The target is a SnoaL-like domain protein from Bacteroidota.

Target sequence: MLKIQKNNTPKKESITINNQNTMDLTKISNPTVKNAIEALQANDKNAWYAFFTDDVTFTDDGRTMNFKSFFDNAFNHKEKFLTIDQVDNDGKNITGNFYAGQWGTFKVFFNFHQQADGKFNRLDIGQAR

Starting minibinder sequence: EEEEEEEEEEERLIQQIKRILGMIHFAIQEGDEELFEYERRRLKRRIRELAKVAENPEERLEMLRELAEEMGLDEVLEIFQ

Backbone model:
């Protein structure tokens, strides 16, 4: 299978420089959480899932949800943070504005629960107050 | 100060209703009837709450209904009446 691009593809592309392509994650003091959020921002679902245990538990607004089904859908729709507004609990509790496509932008929390080996065995998300 | 709190509550409810619509869309996509029924009941409650706190509830509900219609959520459009 060809991975090398052949002729006929140079295209003049949008020239508006958008400084919002890379979000500032420096507030996230926990390096594993920061790397997981980077995977989410890059729409890299395989990298994202690698940070979690196989039996990870997941809630949305307090309701237990299927982790893989939920995030497969989120990655298909390119959902991501637009801002990181607050970071608590040693870098494991993230609050920010989250883009969910046609549903809009919401103030949400992502609360990561980290086990001793560094992987996350639980993620709780939902609408922030 | 009191007006600011009501505006924050209205906006929070609107965001929550949009999140619920997204969950309903997801439930239909997955064929998850239990999730659909749960979120549909939650939608009805939040719409009643919005109608009590919104300055112009008819305008807000119409906007939300249009979003639901645009996203193909015909199953819930009557809830916004």
């Amino acid at each position: 299978m060809l991975k090398i691009q052949k002729n006929n593809t140079p295209k003049k592309e949008s020239i508006t420089i958008n400084n919002q392509n890379t979000m500032d994650l420096t507030k996230i003091s926990n390096p594993t959480v920061k790397n997981a959020i980077e995977a989410l921002q890059a729409n890299d679902k395989n990298a994202w899932y690698a940070f979690f245990t196989d039996d990870v538990t997941f809630t949305d607004d307090g309701r237990t949800m299927n982790f893989k089904s939920f995030f497969d859908n989120a990655f298909n729709h390119k959902e991501k943070f637009l801002t990181i507004d607050q970071v608590d609990n040693d870098g494991k509790n993230i609050t920010g504005n989250f883009y969910a496509g046609q549903w809009g932008t919401f103030k949400v929390f992502f609360n990561f629960h980290q086990q001793a080996d560094g992987k996350f065995n639980r993620l709780d998300i939902g609408q922030a107050r | 100060e009191e007006e600011e709190e009501e505006e924050e509550e209205e906006e929070r409810l609107i965001q929550q209703i949009k999140r619920i619509l997204g969950m309903i869309h997801f439930a239909i996509q997955e064929g998850d009837e239990e999730l659909f029924e749960y979120e549909r009941r939650r939608l009805k409650r939040r719409i009643r709450e919005l109608a009590k706190v919104a300055e112009n509830p008819e305008e807000r509900l119409e906007m939300l209904r249009e979003l639901a219609e645009e996203m193909g959520l015909d199953e819930v459009l009557e809830i916004f009446q």

All structures here are computed, and every statement about binding rests on an assessment of those predicted interfaces rather than on a measurement.

## Round 1: R19V + F26R

Both mutations fall in the binder's first helix. Arg19 forms salt bridges with the target's Asp60 and Asp61 and lies against its Phe106, Gly126 and Gln127, while Phe26 rests on the target's Met65, Ser69, Phe70 and Asn73.

The pair is predicted to be strongly deleterious, and the variant cannot be placed on the target with any confidence. Valine cannot pair with the aspartates, and arginine brings a charge to a partly hydrophobic patch, so either could be responsible. The starting design remains the reference.

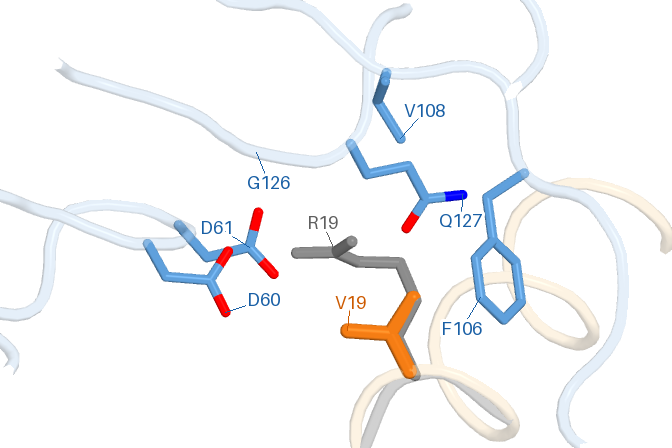
R19V, with the variant laid onto the earlier pose near target Asp60, Asp61 and Phe106; the old side chain is gray, the new one orange and the target's residues blue. Only one of the repeated predictions is pictured each time, with dashes for its possible hydrogen bonds; the text goes by what most predictions agree on, which may be fewer bonds.

## Round 2: Y38N + L67I

Binder Tyr38, in the second helix, leans on the target's Arg63. Leu67, in the third, contacts the target's Trp103.

Predicted affinity is much lower. Asn38 makes no consistent contact, Ile67 only grazes Trp103, and the binder shifts. Its Glu39 now pairs with Arg63, while its Arg42 loses a salt bridge to target Asp61 and ends up near Arg63's like charge. Weaker packing at both sites may let the pose slip.

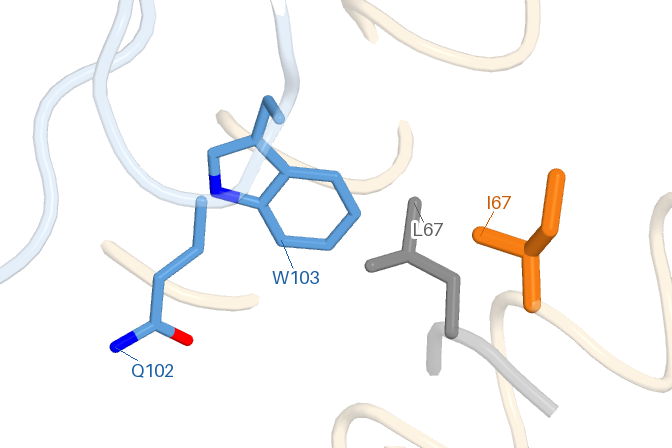
L67I beside target Gln102 and Trp103.

## Round 3: M71G

Met71, in the binder's third helix, lies against the target's Gln102 and Trp103.

Removing this side chain is predicted to be beneficial. Gly71 hardly reaches either residue, but binder Gln16 gains a hydrogen bond to target Gln127. Perhaps the binder seats better without methionine's bulk, though the local contacts do not explain the gain. M71G joins the reference.

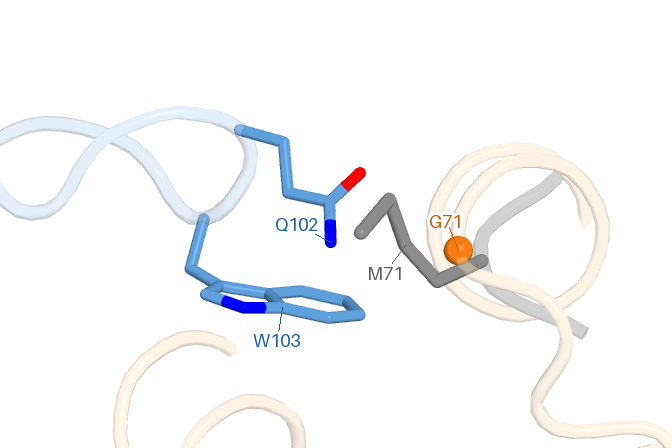
M71G next to target Gln102 and Trp103.

## Round 4: R19N + E34D + E70D

Binder Arg19, partner of the target's Asp60 and Asp61, becomes asparagine. Two binder glutamates are also shortened: Glu34, which brushes target Arg63, and Glu70, which has no regular partner.

This variant is expected to be a weaker binder. Asn19 retains only target Phe106, and the binder's Arg12 and Gln16 lose their hydrogen bonds to target Gln127. The new aspartates make only glancing contact, so the missing salt bridges are the likeliest cause.

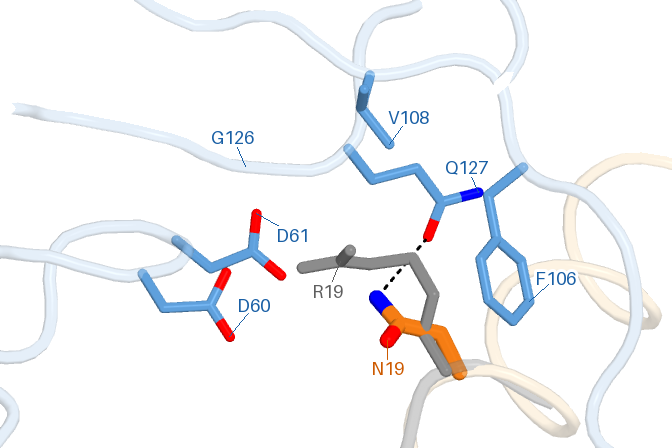
R19N among target Asp60, Asp61, Phe106 and Gln127.

## Round 5: E30I + Y38I

Glu30, in the binder's first helix, skims the target's Ser69, and binder Tyr38 lies along the target's Arg63.

Together the isoleucines are predicted to diminish binding, and neither is kept. Ile30 finds no partner, Ile38 scarcely meets Arg63, and the hydrogen bonds to target Gln127 disappear. As in round 2, binder Glu39 pairs with Arg63 while binder Arg42 comes close to that same positive charge. A short, branched side chain seems a poor substitute for tyrosine's flat ring.

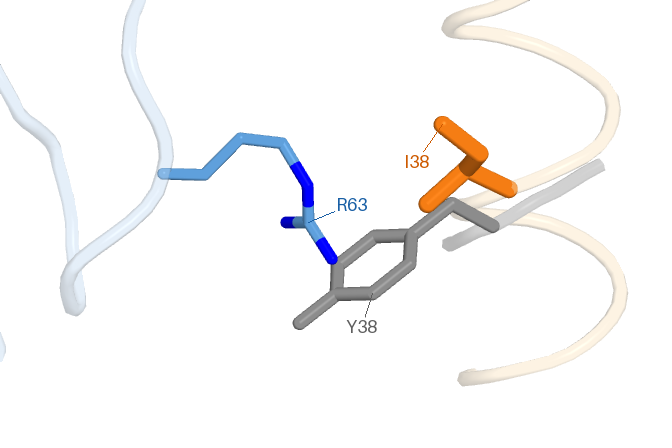
Y38I alongside target Arg63.

## Round 6: R12F + E34D

Arg12, in the binder's first helix, has a backbone hydrogen bond with the target's Gln127. Binder Glu34 sits at the fringe of target Arg63.

Predicted affinity is higher, and both mutations enter the reference. Phe12 keeps the hydrogen bond and lays its ring against target Gln127 and Arg129. Binder Glu9 gains a salt bridge to Arg129, and Gln16 adds a backbone hydrogen bond with Gln127.

An aromatic ring plausibly suits Arg129 better than another positive charge does. Asp34 remains peripheral, although the two mutations are not separated here.

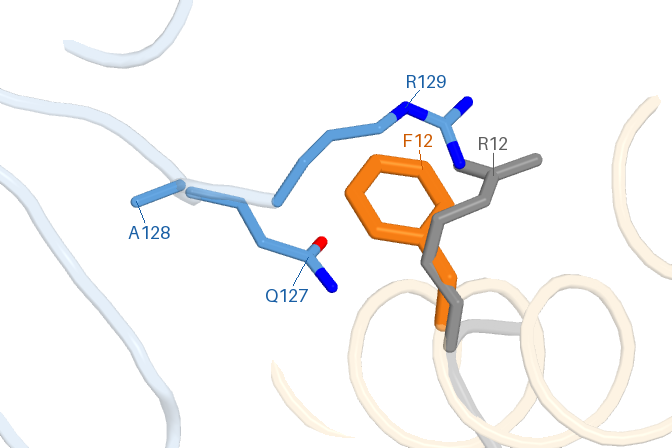
R12F beside target Gln127, Ala128 and Arg129.

## Round 7: R48K

Arg48 sits in the binder's second helix and has no lasting contact with the target.

The swap is predicted to be neutral. Lys48 preserves the charge and also stays clear of the interface, so the reference is unchanged.

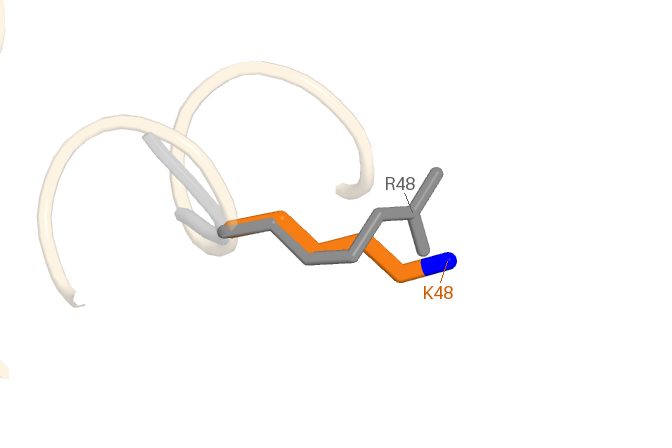
R48K, with no target residue near enough to be drawn.

## Round 8: L21K

Leu21, in the binder's first helix, is among the hydrophobic residues gathered around the target's Trp103.

Lysine here is predicted to be very damaging. It still touches Trp103, but the binder's Leu67 and Leu73 no longer do. Binder Gln15 also loses a hydrogen bond to the backbone of target Lys107, while Gln29 picks one up with target Asn73. The charge probably disrupts the greasy cluster that holds the tryptophan.

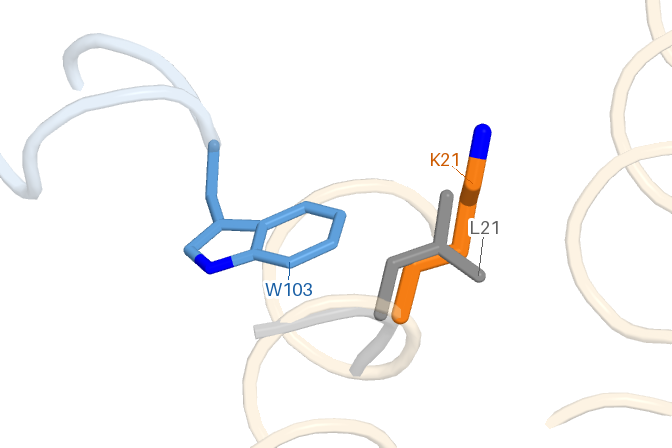
L21K against target Trp103.

## Round 9: E9G + R19E

Two of the binder's charge pairings change: Glu9 with the target's Arg129, and Arg19 with the target's Asp60 and Asp61.

The result is expected to be a far weaker binder. Gly9 loses touch with the target, and Glu19, though still on target Phe106, puts a negative charge beside both aspartates. Repulsion there probably compounds the loss of the salt bridges.

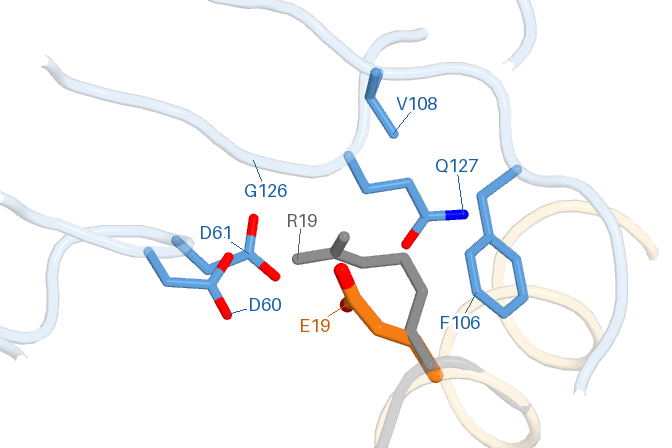
R19E facing target Asp60, Asp61 and Phe106.

## Round 10: F26I + L73V

Binder Phe26 covers the target's Met65, Ser69, Phe70 and Asn73. Leu73, in a binder loop, touches target Trp103.

These smaller side chains are predicted to be tolerated, with no gain over the reference, which stays. Ile26 holds all but Ser69, which binder Glu30 now contacts, and Val73 still reaches Trp103. Staying hydrophobic appears to preserve the packing that matters.

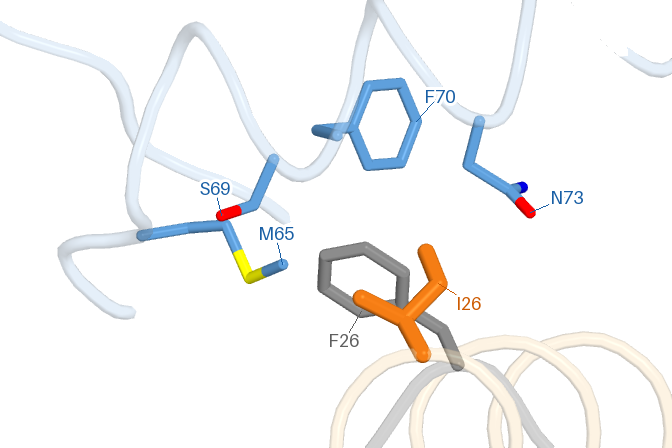
F26I over target Met65, Ser69, Phe70 and Asn73.

## Round 11: Q16E + R19N + L73F

In the binder, Gln16 lies against and hydrogen bonds with target Gln127, Arg19 pairs with target Asp60 and Asp61, and Leu73 contacts target Trp103.

Predicted affinity is far lower. Glu16 only brushes Gln127, and Phe73 comes away from the target. Asn19 keeps target Phe106 and hydrogen bonds to Asp61, but forms no salt bridge. With contacts eroded in several places, no single mutation can take the blame.

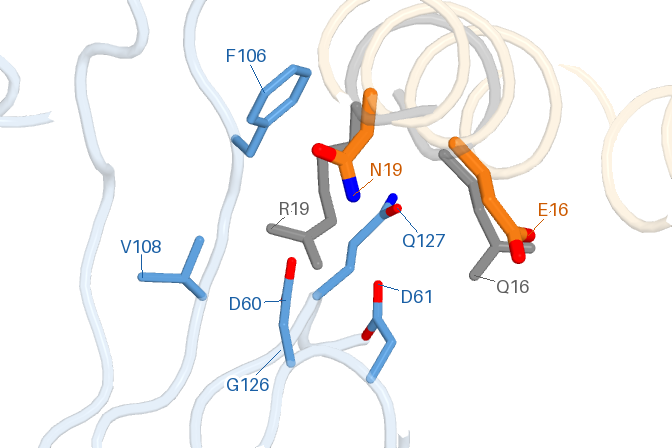
R19N and Q16E near target Asp60, Asp61, Phe106 and Gln127.

## Round 12: F26W

Binder Phe26, seated on the target's Met65, Ser69, Phe70 and Asn73, is exchanged for a larger aromatic.

Tryptophan is predicted to diminish binding. It touches the same residues, so the contacts offer no explanation. Since isoleucine was accommodated in round 10, the double ring may simply be too bulky.

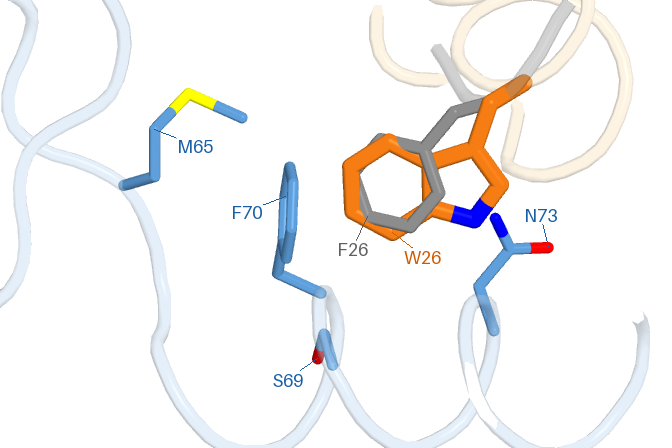
F26W over target Met65, Ser69, Phe70 and Asn73.

## Round 13: K18Y

Lys18, in the binder's first helix, runs alongside the target's Phe106.

The mutation is predicted to be deleterious. Tyr18 meets Phe106 too, and the contacts leave the cause unclear. One possibility is that a flexible chain fits around this ring better than a rigid one.

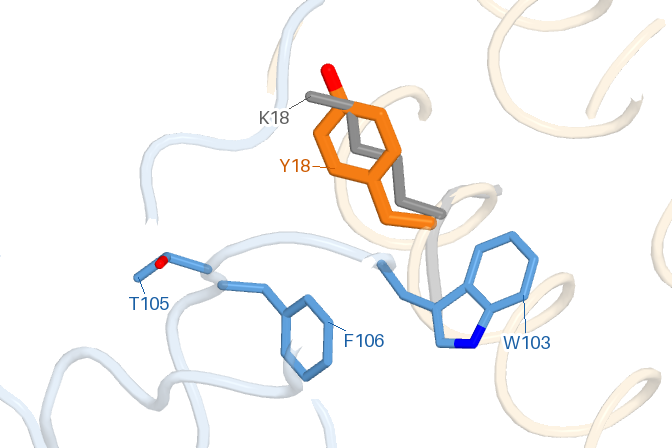
K18Y near target Trp103, Thr105 and Phe106, with the old binder laid onto the new pose.

## Round 14: Q15S + R19Y + D34E

Binder Gln15 touches the target's Phe106 and hydrogen bonds to the backbone of its Lys107. Arg19 pairs with target Asp60 and Asp61, and Asp34, at the edge of target Arg63, reverts to glutamate.

The combination is predicted to be neutral and is not carried forward. Ser15 hydrogen bonds to target Gln127, while the binder's Phe12 and Gln16 stop doing so. Tyr19 hydrogen bonds to Asp60 and lies against it, Phe106 and Gln127.

Tyrosine's reach and polar tip may replace much of what arginine offers, though Ser15 could be masking a cost.

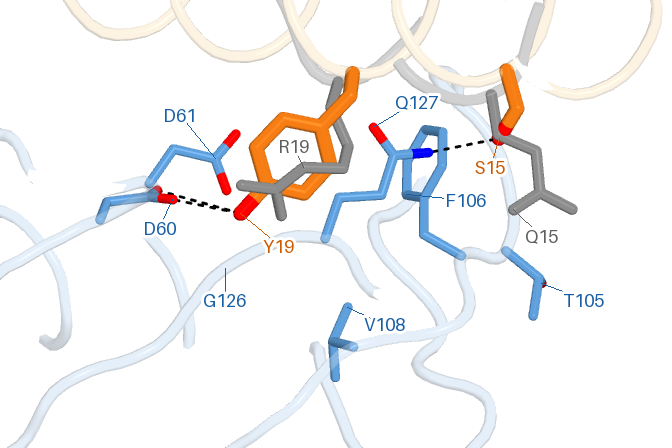
R19Y and Q15S among target Asp60, Asp61, Phe106 and Gln127.

## Round 15: F26W + Y38L

Binder Phe26, on the target patch around Met65 and Phe70, again becomes tryptophan. This time Tyr38, which flanks target Arg63, changes too.

The pair is predicted to be severely damaging. Trp26 keeps the same partners, but Leu38 only skims Arg63, and the binder's Glu39 and Arg42 once more close in on that arginine. Binder Met23 loses target Phe70, and Leu35 loses target Met65. The predicted drop exceeds that of F26W alone, suggesting that Tyr38 helps hold this side in place.

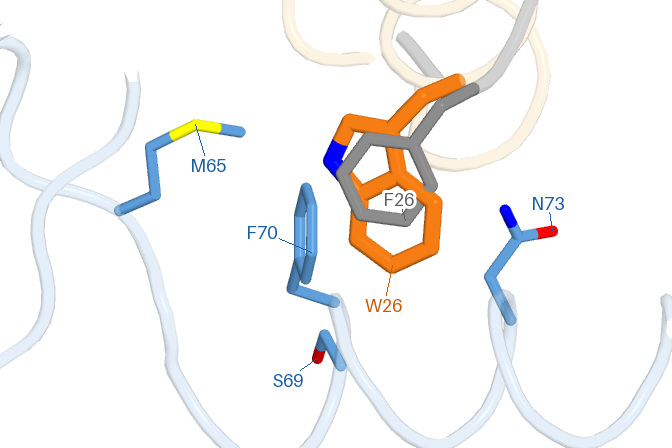
F26W beside target Met65, Ser69, Phe70 and Asn73.

## Round 16: E6R + Q15S + L67F

Glu6, early in the binder's first helix, has no regular partner. Binder Gln15 contacts target Phe106 and the Lys107 backbone, and Leu67 sits against target Trp103.

This set is predicted to boost binding and becomes the reference. Arg6 stays off the interface, Ser15 takes over hydrogen bonding to target Gln127 from the binder's Phe12 and Gln16, and Phe67 rests on Trp103. Ring-to-ring packing is an appealing explanation, but none of these mutations is tried alone.

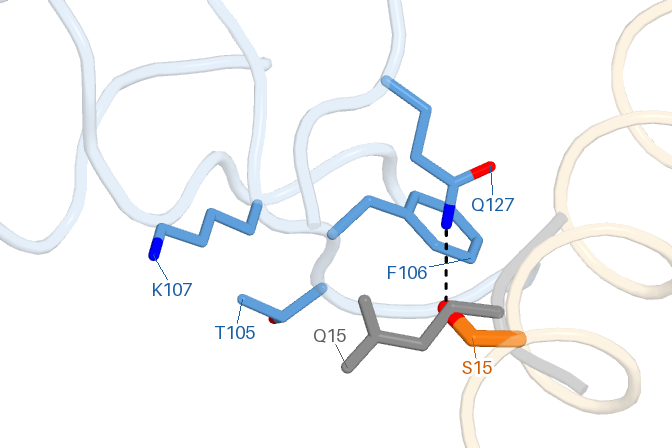
Q15S near target Phe106, Lys107 and Gln127.

## Round 17: Q16E

Binder Gln16 now leans on the target's Gln127 without a hydrogen bond.

Glutamate is predicted to be tolerated, although it makes only faint contact with Gln127. With Ser15 supplying the hydrogen bond, position 16 may have little to lose. The reference keeps glutamine.

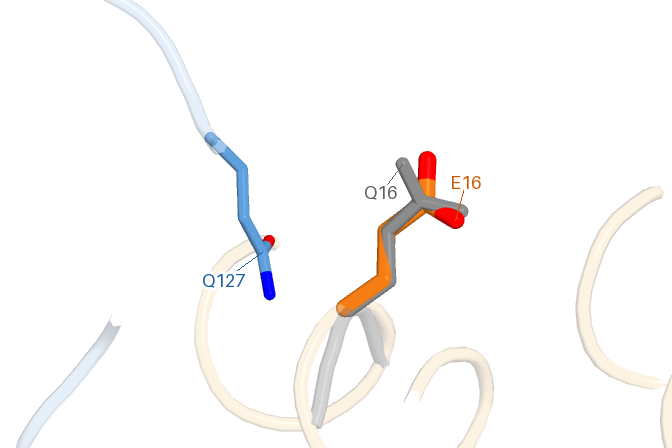
Q16E next to target Gln127.

## Round 18: Q16H

The same binder glutamine, resting against target Gln127, becomes histidine.

Predicted affinity is essentially unchanged, so the reference stands. His16 keeps the contact and adds a hydrogen bond to Gln127, which may do little more than replace one with water.

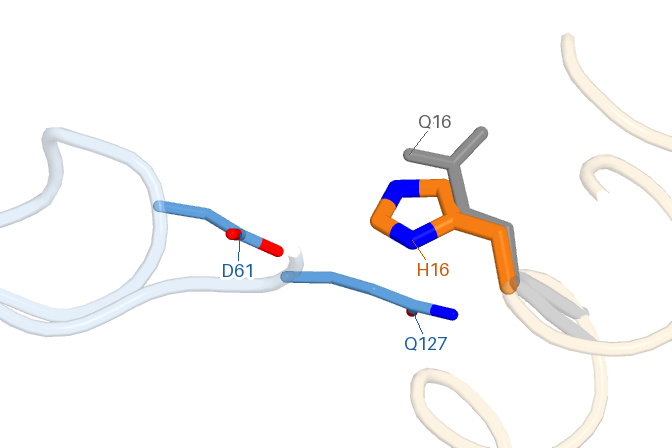
Q16H near target Asp61 and Gln127.

## What the predictions favor

The best design comes from round 16 and carries E6R + R12F + Q15S + E34D + L67F + M71G. Its interface is modelled with confidence, and it is expected to be a much stronger binder than the starting design.

Final sequence: EEEEEREEEEEFLISQIKRILGMIHFAIQEGDEDLFEYERRRLKRRIRELAKVAENPEERLEMLREFAEEGGLDEVLEIFQ

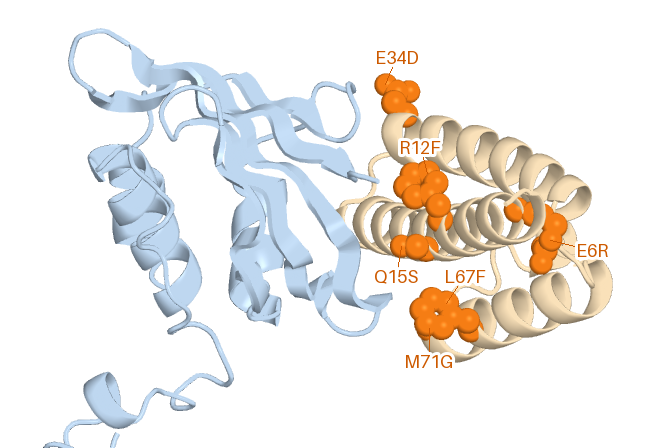
The final complex, with the target in pale blue, the binder in pale orange and the side chains that differ from the start as orange spheres.

The predictions favor a long side chain at binder position 19 that can bond to the target's Asp60 and Asp61 region while covering its Phe106. Arginine does this and tyrosine may substitute, whereas every variant with valine, asparagine or glutamate fares worse. Beside Phe106, binder Lys18 is preferred to tyrosine.

Around target Trp103, they favor hydrophobic residues: binder Leu21, Phe67 and leucine or valine at 73, alongside His25, with glycine preferred to methionine at 71. Lysine at 21 is a clear thing to avoid. The target's Met65 and Phe70 suit binder Met23 and phenylalanine or isoleucine at 26, but not tryptophan.

Target Arg63 is best matched by binder Tyr38, next to Leu35 and with Arg42 paired to target Asp61. Every variant with a smaller residue at 38 is predicted to bind less well, though each carries another mutation. Finally, the target's Gln127 and Arg129 are well served by the binder's acidic Glu9, aromatic Phe12 and hydrogen-bonding Ser15, an arrangement that leaves room for several polar residues at position 16.